# Fitting a nanobody to a discoidin domain-containing protein

A tyrosine sits in a loop near the start of the target, a discoidin domain-containing protein from Subdoligranulum. It shares the binding site with polar loop residues and strands bearing methionine, valine and leucine. All structures and outcomes here are computed predictions; none was measured in an assay.

Target sequence: MGLMSVGGTGGGQYKNLVPPLTSTSQNGYKVTASSYRYTENDVVKAFDGETDNAAWGIGSDYTDRIFVNSSNTNQSITVELPQAKEVRMVVILYTSPARQGVGRAASISVSGSNDGSRYTPLDGAAATTGVFMRSKGDTTKYKYYKIDMTRESEFIGIIELMLLGK

Starting nanobody: QVQLQESGGGVVGPGGSLRLACAFSGRSFSGFLTAWFRQTPGEERDFVAAITWGSGYTSYGDFVEGRFTITRDNAKNTVNLQMNFLKPEDTADYYCAALGLGPGLGNELYWGQGTQVTVSS

Numbering is sequential along each chain, not by an antibody scheme. Initially, the binder's third binding loop, CDR3, pairs with the backbone of target Tyr14 and Asn16, while its framework residues Phe37 and Phe47 lie against the strands. Each variant is built from, and compared with, the best design so far, the incumbent.

## Valine in place of Glu108

What does removing this CDR3 charge do?

Prediction: The modelled interface is about as good as before, and the incumbent stays. Glutamate rests against target Lys15, whereas valine only grazes Gln13 and Tyr14. The binder shifts, losing contacts with target Met162 and Pro20.

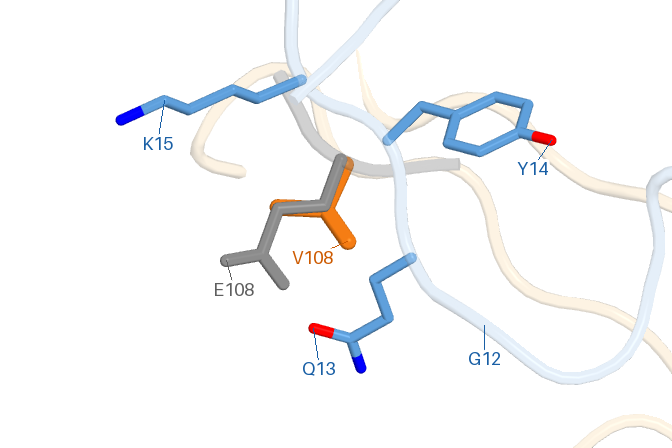
Valine (orange) in place of Glu108 (gray), with target Gln13, Tyr14 and Lys15 (blue). Dashes in these pictures mark polar contacts in a single prediction; only those that persist from model to model count as bonds in the text.

## Isoleucine in place of Thr52, serine in place of Gly54, arginine in place of Tyr57, valine in place of Glu108

What if that valine accompanies three CDR2 substitutions?

Prediction: The modelled interface improves, and all four are carried forward. Arg57 trades tyrosine's contacts with target Ile58 and Ser96 for a hydrogen bond to the Tyr94 backbone. Positions 52 and 54 release target Leu93 and Asn53, Val108 meets Gln13, and in the shifted pose binder Asn107 adds a hydrogen bond to Asn16. The new bonds may explain the gain, but no single substitution can be credited.

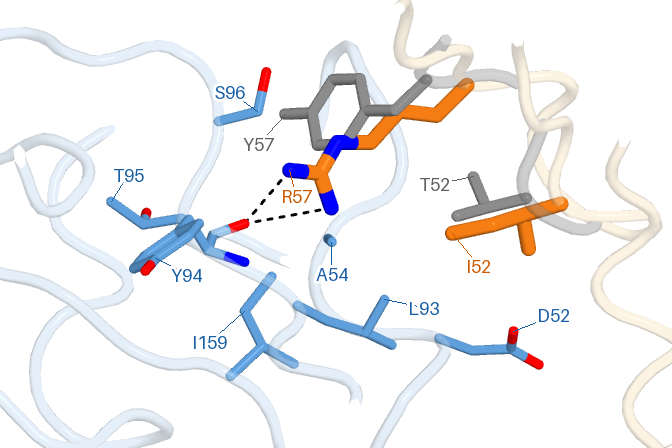
Arginine in place of Tyr57 and isoleucine in place of Thr52, with target Leu93, Tyr94 and Ser96.

## Valine in place of Phe29, methionine in place of Thr34, aspartate in place of Gly102

How do two CDR1 substitutions combine with an acid in CDR3?

Prediction: They are predicted to strengthen binding, giving a new incumbent. Neither CDR1 position holds the target before or after, and Asp102 only brushes target Thr51. The benefit may be indirect: as the binder resettles, Ser54 hydrogen-bonds to target Asn53 and Pro103 lies against target Pro20 and Gly49.

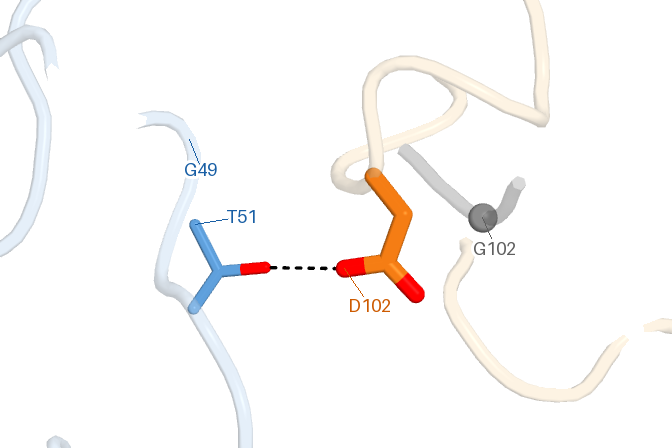
Aspartate in place of Gly102, with target Gly49 and Thr51.

## Leucine in place of Ser55, tyrosine in place of Pro103, leucine in place of Val108, histidine in place of Leu109

What follows from altering CDR2 once and CDR3 three times?

Prediction: The modelled interface deteriorates sharply, and no reliable pose emerges. In the incumbent, Leu109 nestles among target Tyr14, Met89 and Leu164, a nonpolar patch that may suit histidine poorly. Pro103's contacts, Val108's fit against target Gln13 and Ser55's light touch on Asn53 are also at stake.

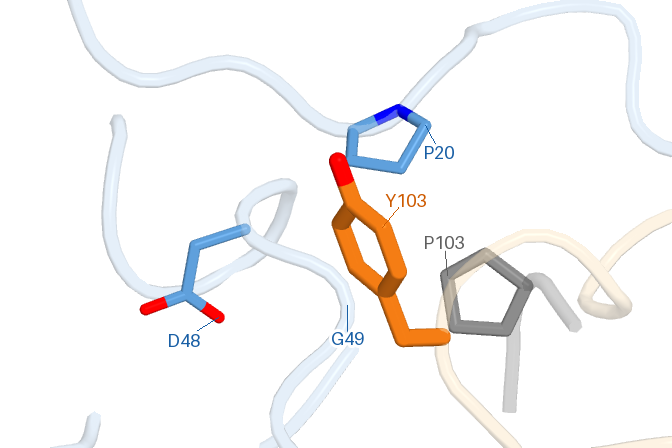
Tyrosine in place of Pro103, laid onto the incumbent's pose, with target Pro20, Asp48 and Gly49.

## Glycine in place of Ser54, asparagine in place of Asp102, tyrosine in place of Leu109

What if CDR2 loses a hydroxyl while CDR3 loses a charge and gains a ring?

Prediction: Binding is predicted to weaken greatly, with no dependable pose. Glycine cannot make serine's side-chain bond to target Asn53, and tyrosine may crowd Leu109's patch. Asp102 only skims target Thr51, though its charge could matter.

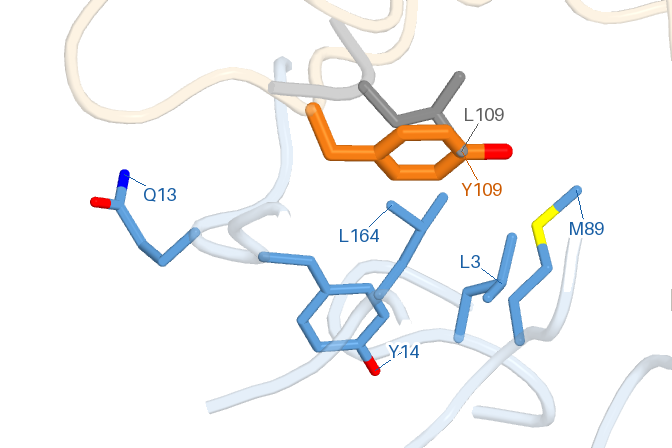
Tyrosine in place of Leu109, with target Tyr14, Met89 and Leu164.

## Tyrosine in place of Leu105

Does an aromatic ring midway along CDR3 matter?

Prediction: The modelled interface improves, and Tyr105 is kept. Neither side chain steadily touches the target. The pose shifts and binder Asn107 reaches target Met162, suggesting an effect on loop shape.

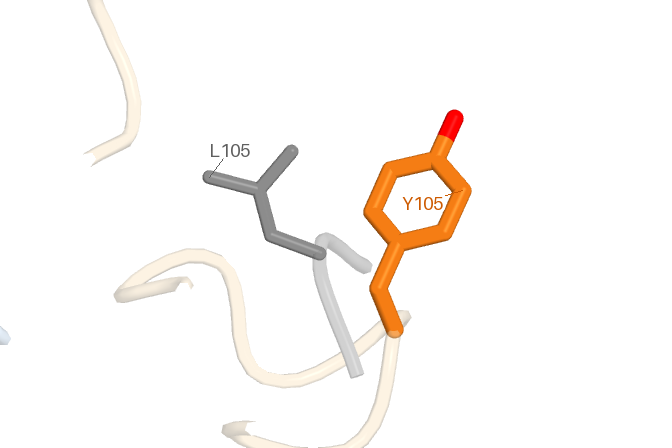
Tyrosine in place of Leu105, with no target residue close enough to draw.

## Asparagine in place of Tyr110

How does a small amide fare at the end of CDR3?

Prediction: It is predicted to weaken binding severely, and the binder cannot be placed reliably. Tyr110 leans on target Gln13. Its broad ring may also brace the loop beside binder Leu109 in a way asparagine cannot.

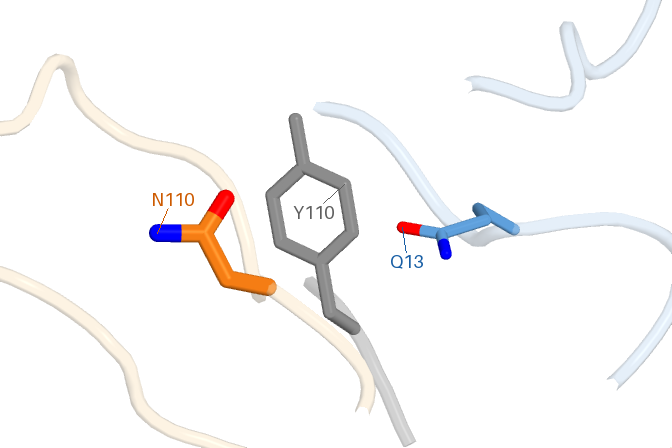
Asparagine in place of Tyr110, with target Gln13.

## Methionine in place of Leu99, arginine in place of Gly106, asparagine in place of Leu109

What comes of exchanging two CDR3 leucines and a glycine?

Prediction: The modelled interface deteriorates badly, leaving no trustworthy pose. Leu99 covers target Val91, Met162 and Leu164, adjoining Leu109's patch, where burying a polar asparagine would probably be costly. Arginine also brings bulk and positive charge where Gly106 skirts target Lys15 and Asn16.

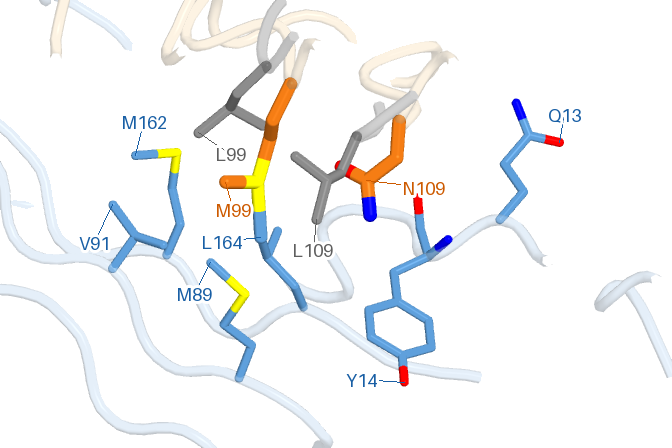
Asparagine in place of Leu109 and methionine in place of Leu99, with target Tyr14, Met89, Met162 and Leu164.

## Tyrosine in place of Leu101

What does tyrosine do at this CDR3 position?

Prediction: Binding is predicted to weaken markedly, and the pose becomes uncertain. Leu101 hydrogen-bonds to target Thr51 through its backbone, which tyrosine could also do, so the ring may be the poor fit.

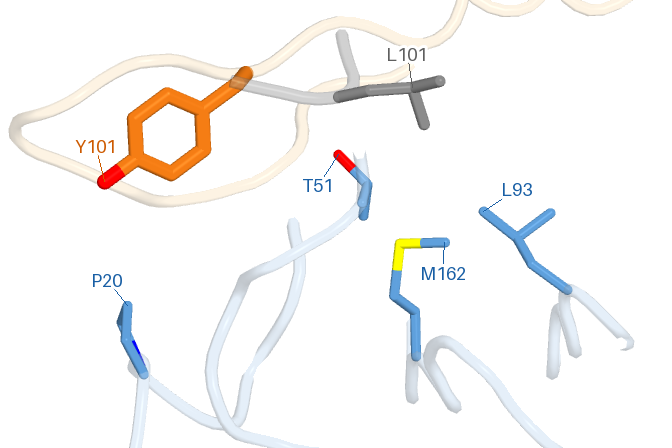
Tyrosine in place of Leu101, laid onto the incumbent's pose, with target Thr51, Leu93 and Met162.

## Valine in place of Leu101, glutamate in place of Gly106, glutamine in place of Asn107

How does CDR3 respond to two conservative substitutions and an added acid?

Prediction: The modelled interface deteriorates greatly. Val101 and Gln107 retain the hydrogen bonds to target Thr51 and Asn16, but Gln107 loses Met162 and Glu106 finds no steady partner. The binder shifts and Arg57 loses its bond to target Tyr94, so part of the cost may arise outside CDR3.

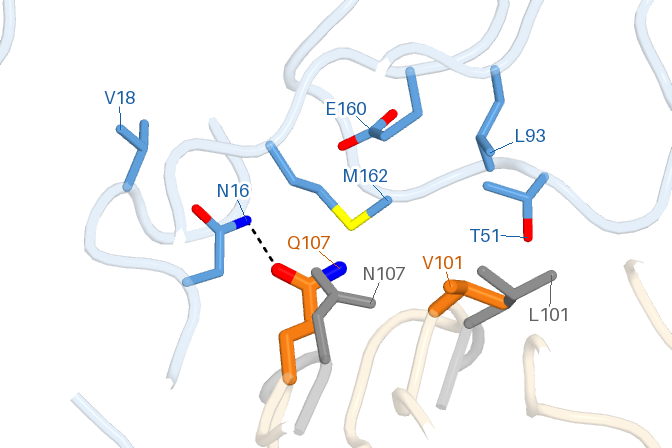
Glutamine in place of Asn107 and valine in place of Leu101, with target Asn16, Thr51 and Met162.

## Valine in place of Pro103

What happens without this CDR3 proline?

Prediction: The substitution is predicted to weaken binding sharply. Valine touches target Pro20 and Gly49 just as proline does, so the contacts do not explain the result. Proline's ring restricts the backbone and may hold the loop in a useful shape.

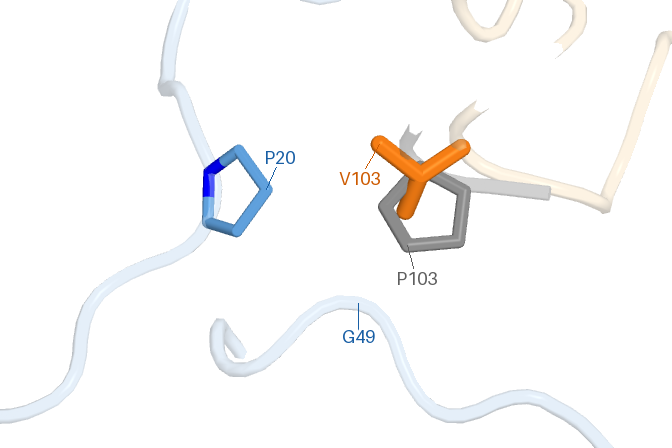
Valine in place of Pro103, with target Pro20 and Gly49.

## Arginine in place of Ser59, phenylalanine in place of Leu99, tyrosine in place of Pro103

What do larger side chains in CDR2 and CDR3 bring?

Prediction: The modelled interface deteriorates steeply, with no convincing pose. Ser59 merely grazes target Thr128, while Leu99 and Pro103 already sit against the target. Crowding or the loss of proline's rigidity could be responsible.

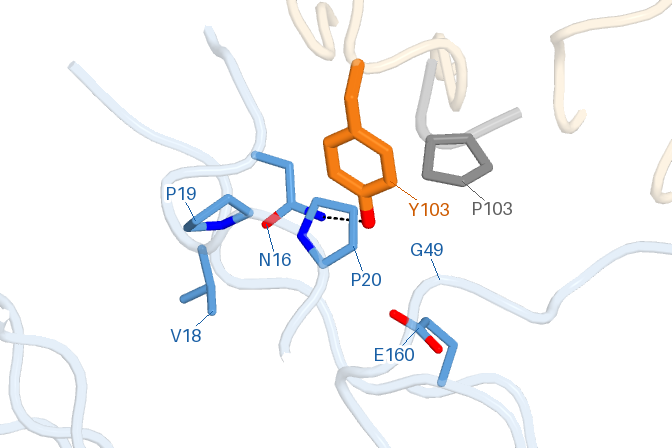
Tyrosine in place of Pro103, with target Asn16, Pro20 and Gly49.

## Tryptophan in place of Leu109

How does the largest side chain suit this CDR3 position?

Prediction: Binding is predicted to weaken drastically, and no reliable pose is found. This isolates position 109 and suggests that being hydrophobic is not enough: the space among target Tyr14, Met89 and Leu164 seems to favor leucine's size and shape.

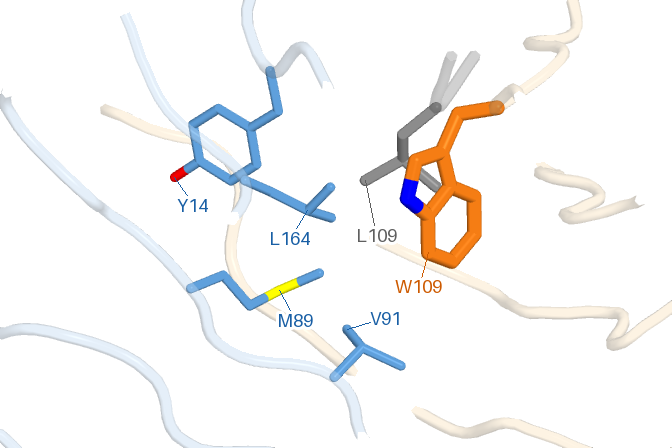
Tryptophan in place of Leu109, with target Tyr14, Met89 and Leu164.

## Arginine in place of Leu99, phenylalanine in place of Leu109, phenylalanine in place of Tyr110

What about two phenylalanines and a positive charge in CDR3?

Prediction: The modelled interface deteriorates severely, leaving the pose unresolved. Arginine would put charge against nonpolar target Val91, Met162 and Leu164, and Phe109 may fit leucine's space poorly. The effect of removing Tyr110's hydroxyl, on the residue beside target Gln13, cannot be separated.

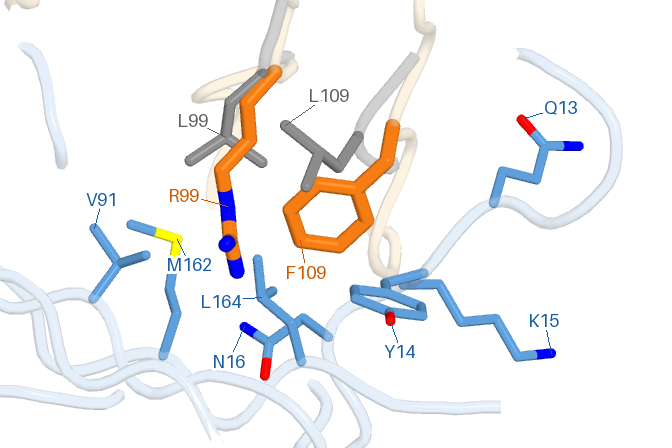
Arginine in place of Leu99 and phenylalanine in place of Leu109, laid onto the incumbent's pose, with target Tyr14, Val91, Met162 and Leu164.

## Glycine in place of Ser54, methionine in place of Leu101, glutamine in place of Val108

What if a CDR2 side chain goes and two in CDR3 lengthen?

Prediction: The set is predicted to weaken binding greatly, with no dependable pose. Ser54 has no steady contact in this incumbent, so suspicion leans toward position 101, by target Thr51, or position 108, by Gln13.

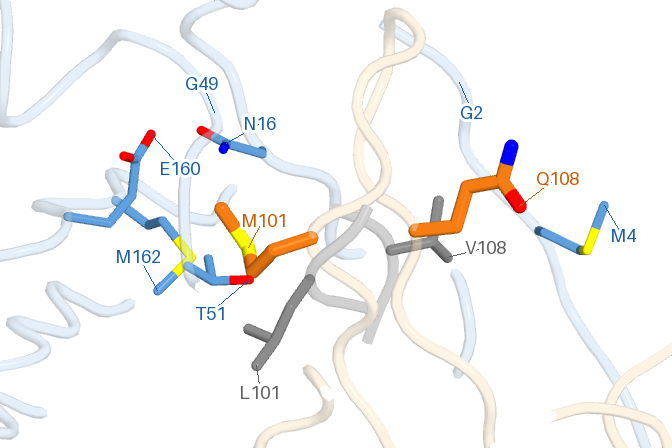
Methionine in place of Leu101 and glutamine in place of Val108, with target Asn16, Thr51 and Met162.

## Aspartate in place of Gly100

What does an acid do at this flexible CDR3 position?

Prediction: The modelled interface improves, and the variant becomes the incumbent. Neither residue steadily contacts the target. Elsewhere, binder Asp62 gains a backbone hydrogen bond with target Ala127, while Leu99 leaves Val91. Aspartate may stiffen the loop, but the contacts offer no direct explanation.

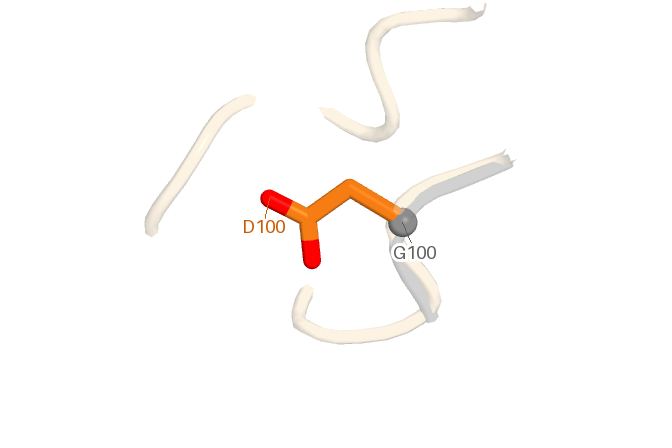
Aspartate in place of Gly100, with no target residue close enough to draw.

## Leucine in place of Arg57, methionine in place of Leu109, leucine in place of Tyr110

How do these nonpolar replacements in CDR2 and CDR3 fare?

Prediction: The modelled interface deteriorates, and the incumbent stands. Leu57 touches target Tyr94, Thr128 and Gly130 but cannot make arginine's hydrogen bonds to Tyr94 and Ser96. Met109 keeps target Tyr14 but loses Met89 and Leu164, and Leu110 loses a faint touch on Gln13. The shifted pose rearranges framework contacts and adds a salt bridge from binder Glu43 to target Lys136, apparently too little compensation.

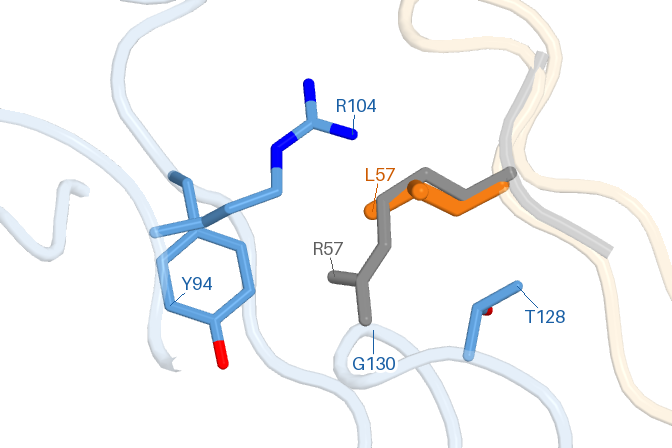
Leucine in place of Arg57, with the incumbent laid onto the new pose beside target Tyr94, Thr128 and Gly130.

## What this target wants

The best design is the variant that introduces Asp100, also carrying Val29, Met34, Ile52, Ser54, Arg57, Asp102, Tyr105 and Val108. Its interface is modelled with confidence and is far better than the starting one.

Final sequence: QVQLQESGGGVVGPGGSLRLACAFSGRSVSGFLMAWFRQTPGEERDFVAAIIWSSGRTSYGDFVEGRFTITRDNAKNTVNLQMNFLKPEDTADYYCAALDLDPGYGNVLYWGQGTQVTVSS

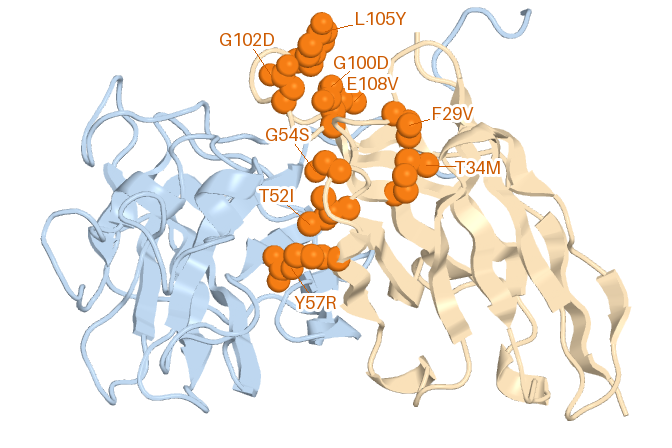
The whole final complex, with the target pale blue, the binder pale orange and side chains that differ from the start as orange spheres.

The predictions favor a CDR3 whose backbone pairs with target Tyr14 through Leu109 and with target Asn16 through Gly106 and Asn107, whose short amide adds a hydrogen bond. They favor leucines at 99 and 109 over target Met89, Met162 and Leu164, and proline at 103 against target Pro20 and Gly49.

In CDR2, they favor a long hydrogen-bond donor, Arg57, reaching target Tyr94 and Ser96, with nonpolar Ile52 against Trp56. In the framework, untested here, Phe37 covers target Met89 and Met133, Phe47 covers Ala127, Thr128 and Val131, and Glu44 and Asp62 bond to the target backbone.

The predictions disfavor tryptophan at 109, tyrosine at 101, valine at 103 and asparagine at 110. Every combination that replaces Leu99 or Leu109 also loses ground, although the blame there cannot be divided. They favor preserving those residues and exploring nearby loop positions, such as 100 and 105, that make no steady contact with the target.